Edits to a helical minibinder against CopC

The surface covered by this binder is a patch of beta strands and adjoining loops on the copper resistance protein CopC from Methylovorus glucosotrophus. A phenylalanine projects from one loop, near an alanine and a glutamate, while the strands present a leucine among arginines, histidines and small polar side chains. The binder is a 71-residue minibinder that lays two helices across the patch. All structures and effects on binding described here were computed, and none has been tested by experiment.

Target sequence: MRFTLARIISSARQPRLFAHDRWMSVCLLLCALLSATPAHAHSRLITAQPRHGEILANSPAQVVLDFSAPVEPAFSRIEILQGDKWSILKETSVQGKRMRGALPRLPPGKHHLRWSILSADGHHQTGTLSFTIRP

Starting binder sequence: SEEVIAELRRKAARLRRAFFRLLDEYLEAESSSSGSSEAEEYIRELREEFRRMYREYLKLRKELRAARRAA

Backbone model:
């Protein structure tokens, strides 16, 4: 008799807790539906070559940026820091979600890129990327 | 006509150049931002201007496509 109450308490995880959990399940489903899809989601950088912080033996010929959404070619650019000034990469291309930029031959040391995109929904985003070329 | 097509191309090129001048201003403001509410409002206004310029560019592209089909 003395342990019967403890067993009843330990089985307080009974299905009766599920009775009001139906309302919580409806709320969770509604939250998921409300949080699903903004078509307003910003494009974000998914991958980069070179990767941010990568250490390379040789000067890479290009940078390749993959985004989560299509990029508007007319309003996108990549820049490289030369001294204290940003220079626009002259040969850039966009194919859907992928942006490429031709790089000049770079000396050993740390290099900085700055990318700017306009996604097809009209949102503007910027970011930076650095890599190092070993001596 | 070819004159209409050329005028629309010139308008689109001017708009694109204006966009990149504004982008330079945005990047400068972002890098020197103090984090104040005034600085954040200015940056937000610049973002709104990017969207307006892009919408205008899309209109010019649509007009250009229509002019080319009519030629």

In the starting model, binder residues R16, F19 and F20 on helix 1 and Y54 and Y57 on helix 2 surrounded the target's loop residue F75. Further along the helices, L23, Y26, L27 and F50 lay against the strands, between them covering target R77, R114, S116, H124 and T126. Salt bridges joined binder D24 to target R77 and binder R61 to target E72. A script chose the edits to the binder, and each variant was built on and compared with the best design so far, which I call the template.

R61K, on helix 2, left predicted binding about the same. The arginine had formed a salt bridge with target E72, whereas the lysine kept the charge but only grazed the glutamate. Elsewhere, binder Y54 gained a contact with target A120. The salt bridge may have been worth little, as is common for charge pairs that water can reach. The starting design remained the template.

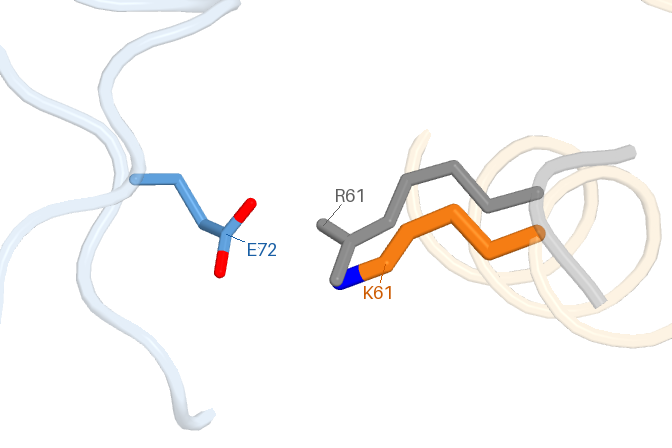
R61K beside target E72, with the old side chain in gray, the new one in orange and the target in blue. The close-ups each come from a single predicted structure, whose polar contacts are dashed; the text follows the consensus of the predictions, so the two can differ.

L15I, on helix 1, made the design more likely to bind, by the model. The leucine had made no consistent contact with the target; the isoleucine just reached target F75, and binder Y54 again picked up target A120. That A120 contact had brought no benefit with R61K, so a better fit of the branched side chain beside F75 is a plausible reason, although so light a touch is thin evidence. I15 was carried forward.

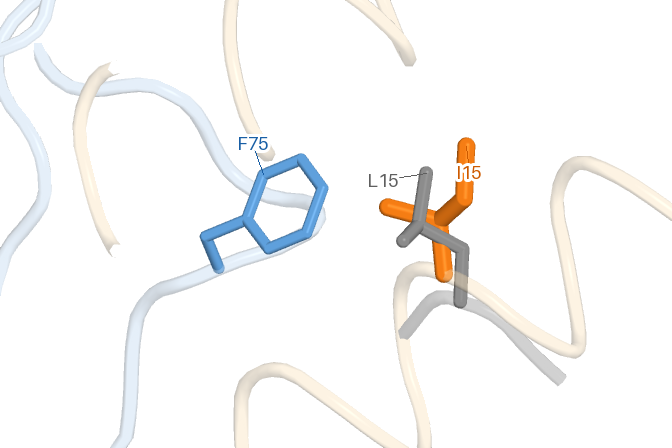
L15I shown with target F75.

With R61V, predicted binding was essentially unchanged. Valine is short and uncharged, and it gave up the salt bridge to target E72 without finding another partner. Taken with the lysine result, this suggests that the interface depended little on position 61. The template kept its arginine.

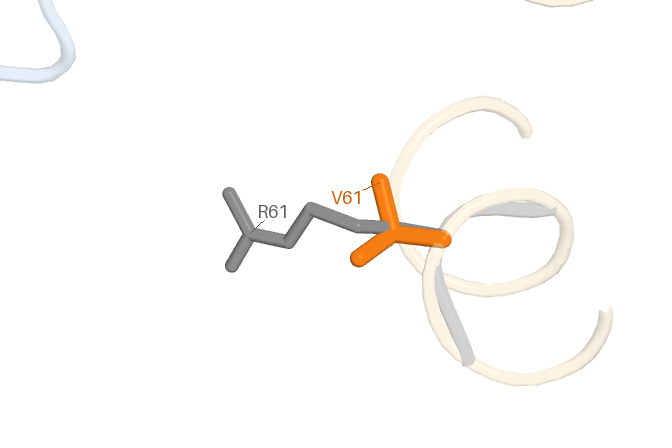
R61V, with the old binder superposed on the new pose and no target residue near enough to draw.

F50L, on helix 2, gave a poorer predicted binder and was dropped. Leucine still rested against target H124, as phenylalanine had, but binder L23 lost its contacts with target R77 and S116, and binder Y54 lost a hydrogen bond to the backbone of target A120. The broad aromatic ring may have seated the helices on the strands in a way the smaller leucine could not.

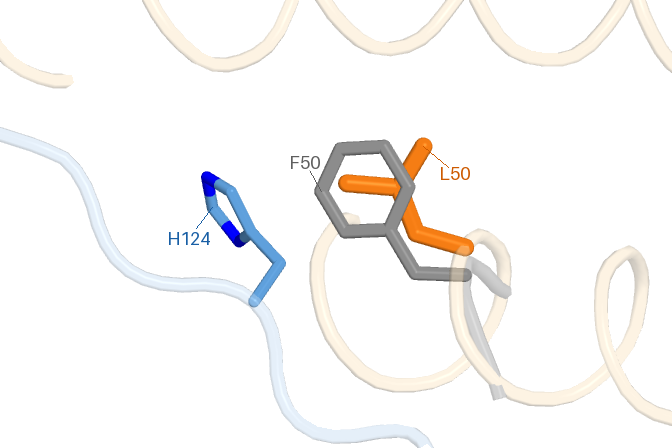
F50L and target H124, with the old binder superposed on the new pose.

The predicted effect of F20V was strongly negative. In the template, this helix 1 phenylalanine lay against both F75 in the target's loop and R77 on a strand. Valine barely reached R77, and the binder shifted on the surface. A new hydrogen bond from binder E30 to target T126 did not compensate. Spanning loop and strand probably takes a large side chain, and F20 stayed.

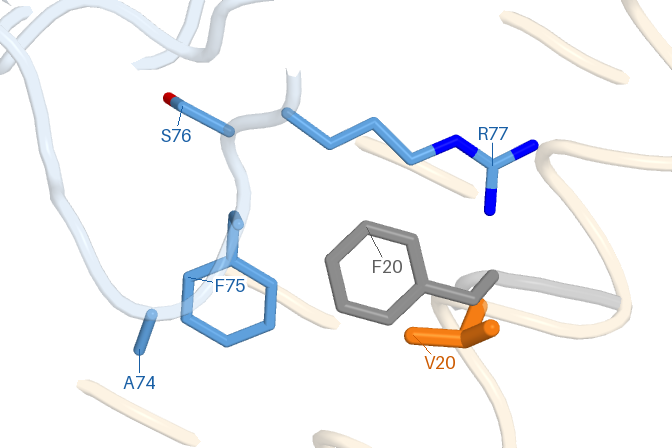
F20V with target A74, F75, S76 and R77.

Y57I greatly reduced predicted binding and was also discarded. Both tyrosine and isoleucine touched target F75 from helix 2, but in the variant the neighboring binder residue Y54 no longer did. I would infer that the tyrosines worked together against F75, and that a compact, branched side chain could not maintain that arrangement despite being hydrophobic.

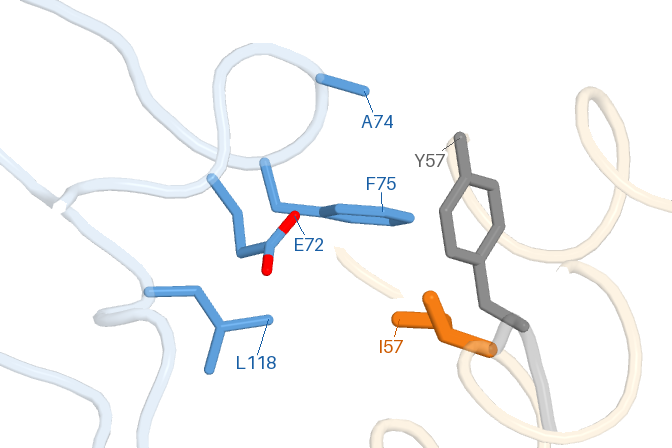
Y57I with target E72, A74, F75 and L118.

L27F, on helix 1, improved predicted binding. Phenylalanine had the same partners as leucine, target R114 and T126, while across the interface binder Y57 made a contact with target A74 that the template had lacked. An aromatic face can lie along an arginine and interact favorably with its positive charge, which may be why it suited this part of the strands. The template now carried L15I+L27F.

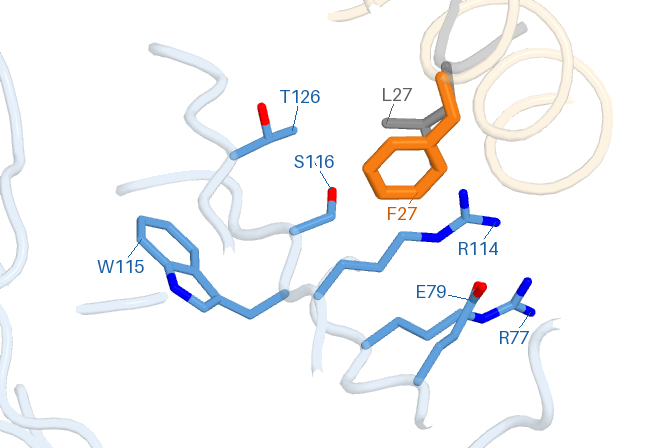
L27F with target R77, E79, R114, W115, S116 and T126.

F19L left the design far less likely to bind, by the model. The phenylalanine had sat against target F75 from helix 1, and with leucine in its place the binder could not be positioned reliably, so there were no new contacts to interpret. Contact between the aromatic rings may have helped to fix the binder on the loop. F19 was retained.

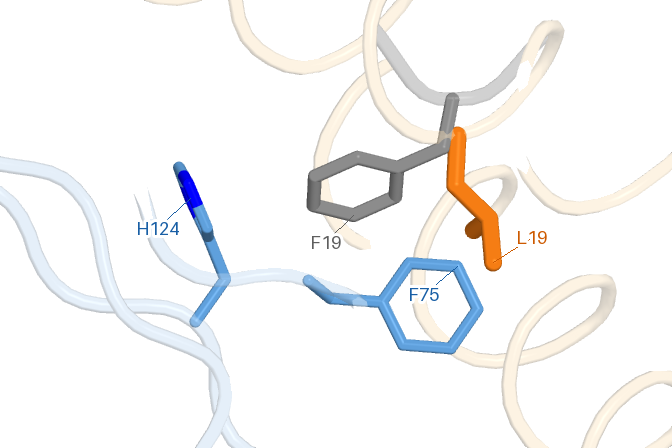
F19L, with the variant superposed on the earlier design's pose, beside target F75 and H124.

K59P made no appreciable difference to predicted binding. Neither lysine nor proline at this helix 2 position had a lasting contact with the target. Proline usually strains or kinks a helix, so I would not read this result as evidence that the fold would tolerate it. The edit was not adopted.

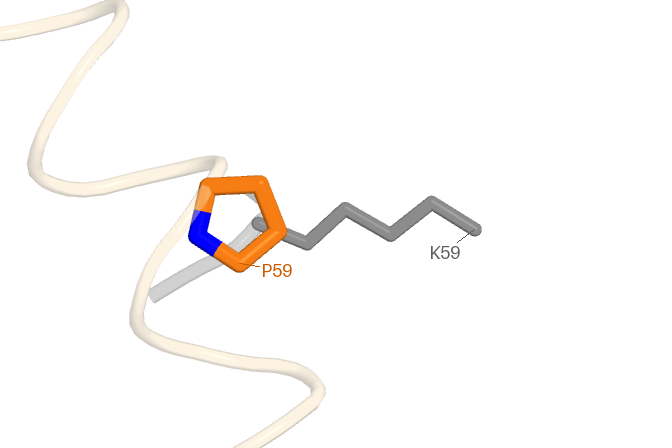
K59P, with no target residue near enough to draw.

The predicted effect of R51N, also on helix 2, was neutral. Arginine had only brushed target G122 and H123, whereas asparagine made a hydrogen bond to the backbone of G122. Polar groups give up bonds to water when they pair with each other, which could explain why the new bond brought no net gain. The template stayed as it was.

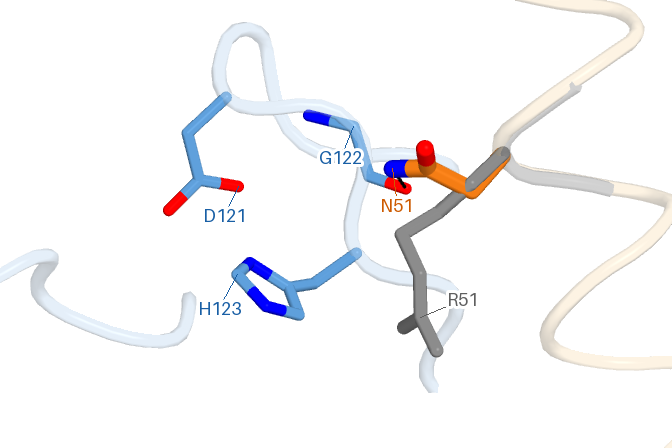
R51N with target D121, G122 and H123.

R51S likewise left predicted binding about where it had been and was not kept. Serine, too, replaced the arginine's glancing contacts with a hydrogen bond to the backbone of target G122. Side chains of quite different length and charge had thus performed alike, suggesting a permissive position.

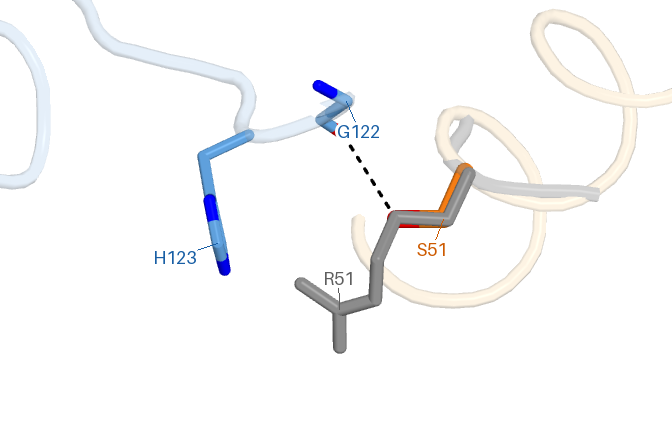
R51S with target G122 and H123.

R16H, on helix 1, reduced predicted binding. Histidine preserved the arginine's hydrogen bond to the backbone of target A74 and its packing against A74 and F75. The losses were among its neighbors: binder I15 came away from target F75, and binder F20 from target S76. A rigid ring close to the helix may have been harder to accommodate than a flexible chain. The template kept R16.

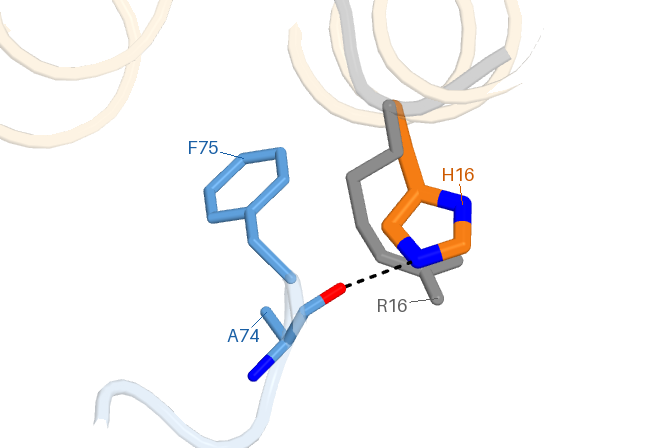
R16H with target A74 and F75.

I15F produced a much poorer predicted binder, so I15 stayed. Phenylalanine contacted target F75, as isoleucine did in the current template. The only other change was that binder D24 no longer sat near the like charge of target E79, which should if anything help, so the contacts do not explain the result. Since isoleucine had also outperformed leucine, the position may be sensitive to shape and bulk.

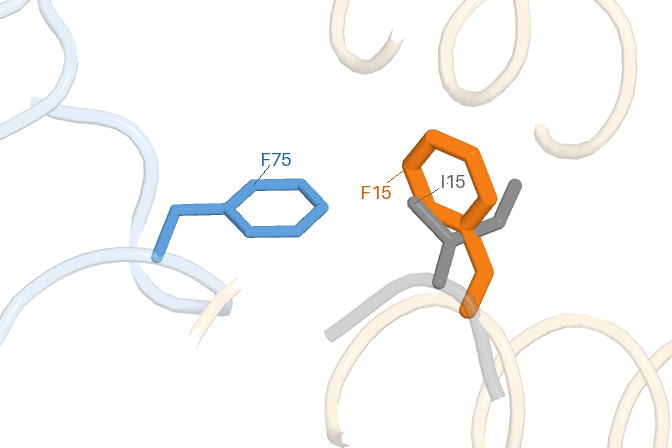
I15F and target F75, with the old binder superposed on the new pose.

Predicted binding held roughly steady with R16Q, which was not carried forward. Glutamine reproduced the hydrogen bond to the backbone of target A74 and the packing on A74 and F75, without the neighboring losses seen with histidine. The positive charge therefore seemed dispensable, provided the side chain was flexible and could still make the bond.

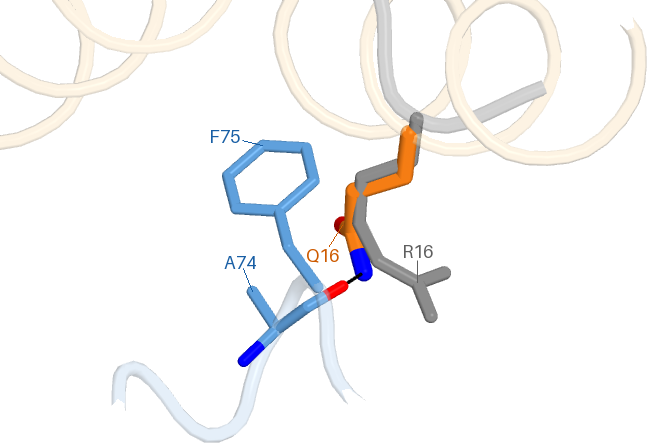
R16Q with target A74 and F75.

F27H had a negative predicted effect and was set aside. Histidine still lay against target R114 and T126, but binder Y26 lost its contact with T126. Meanwhile binder L23 gained one with target H124, and binder D24 was no longer close to target E79. The smaller, more polar ring was probably a weaker partner for the arginine than phenylalanine had been.

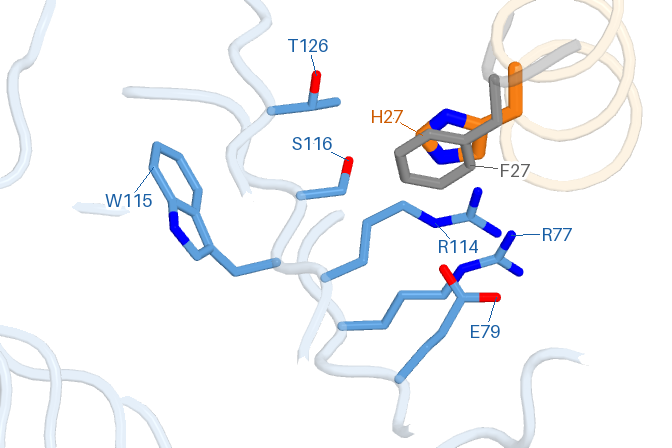
F27H with target R77, E79, R114, W115, S116 and T126.

F50N sharply reduced predicted binding. Asparagine lost the packing on target H124 and made no stable contact of its own. Binder Y54 also lost both its packing and its backbone hydrogen bond at target A120, and binder I15 left target F75, although binder F20 gained target A74. The drop was larger than with leucine, which had at least kept hold of H124, suggesting that covering this histidine mattered. F50 remained in the template.

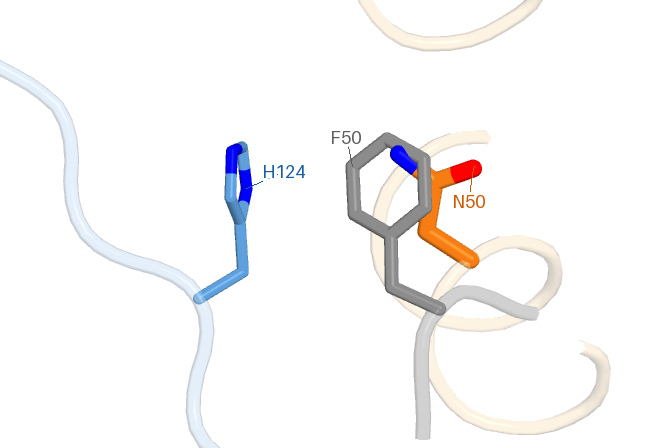
F50N shown with target H124.

By the model, F27Q was less likely to bind than the template, and it was not kept. Glutamine made hydrogen bonds to target R77 and R114 and still packed against R114, but neither it nor binder Y26 now packed on target T126. As with histidine, binder L23 gained target H124 and binder D24 parted from target E79. The added hydrogen bonds apparently could not replace a broad nonpolar face over R114 and T126.

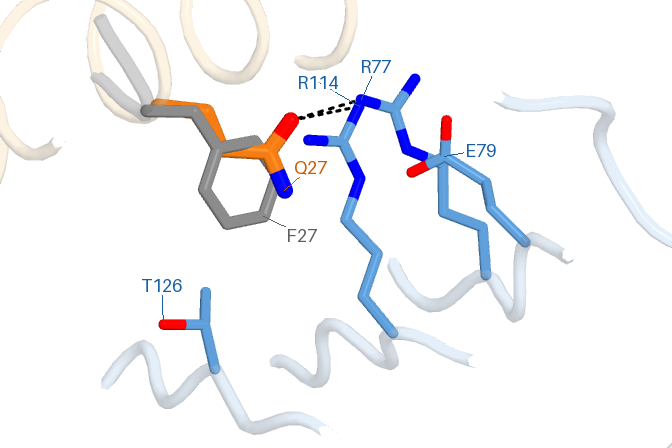
F27Q and target R77, E79, R114 and T126, with the old binder superposed on the new pose.

F50E was a poorer predicted binder and left the template unchanged. Glutamate kept contact with target H124 and added a hydrogen bond to it. Binder R47 also bonded to H124 and binder F19 packed against it, while binder Y26 left it and bonded to target T126. Binder F20 lost target S76, and binder D24 moved clear of target E79. Even with these extra polar partners, H124 seemed better served by phenylalanine, in keeping with the leucine and asparagine results.

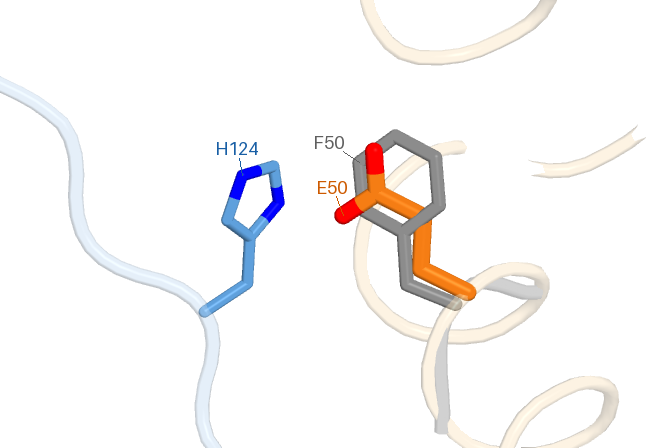
F50E and target H124, with the old binder superposed on the new pose.

F19V had a large negative effect on predicted binding and was rejected. Valine still touched target F75, but binder I15 lost that residue and binder F20 lost target S76, while binder R51 settled against target G122 and H123. Both aliphatic replacements at position 19 had fared badly, which points to a need for the size or flat face of the ring.

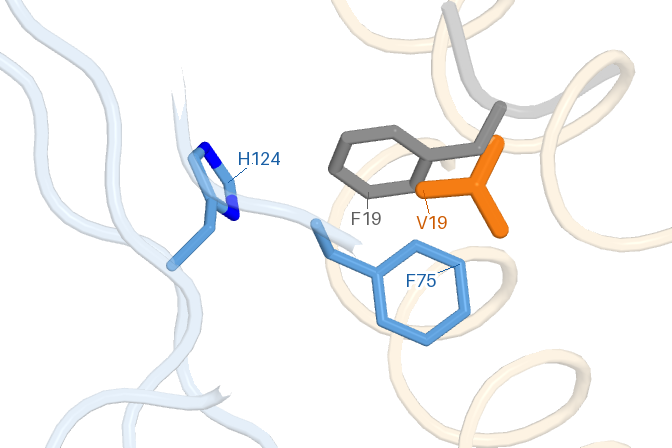
F19V with target F75 and H124.

The best design of the run was L15I+L27F, a better predicted binder than the starting design, with a confidently modeled interface.

Final binder sequence: SEEVIAELRRKAARIRRAFFRLLDEYFEAESSSSGSSEAEEYIRELREEFRRMYREYLKLRKELRAARRAA

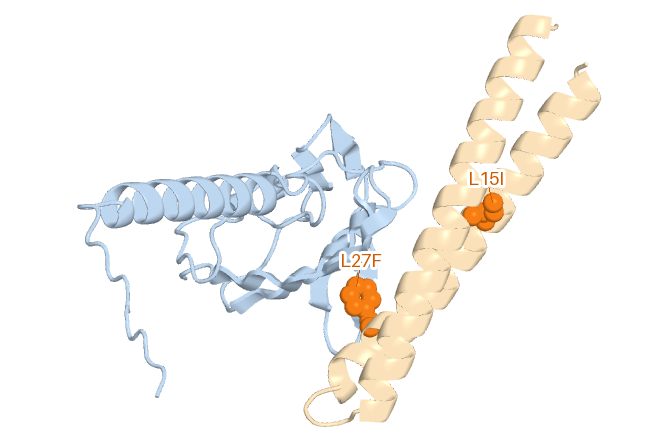
The whole final complex, with the target in pale blue, the binder in pale orange and the side chains changed by L15I+L27F as orange spheres.

The predictions favor a binder that surrounds target F75 with aromatic side chains. Binder F19, F20 and Y57 each suffered badly when replaced by a smaller aliphatic residue. Binder Y54, which reached target E72, F75, L118, A120 and G122, also looks central, though it was never edited. Beside this cluster, position 15 did best with isoleucine, and position 16 accepted arginine or glutamine as a flexible partner for the backbone of target A74. Over the strands, the predictions favor phenylalanine both at binder position 27, against target R114 and T126, and at position 50, against target H124.

They argue against shrinking the rings around target F75, placing phenylalanine at binder position 15 or histidine at 16, and exchanging the rings at 27 and 50 for polar side chains, even ones that add hydrogen bonds. Binder positions 51 and 61 leave more freedom, since neither gaining a hydrogen bond at the former nor losing a salt bridge at the latter appreciably changed predicted binding.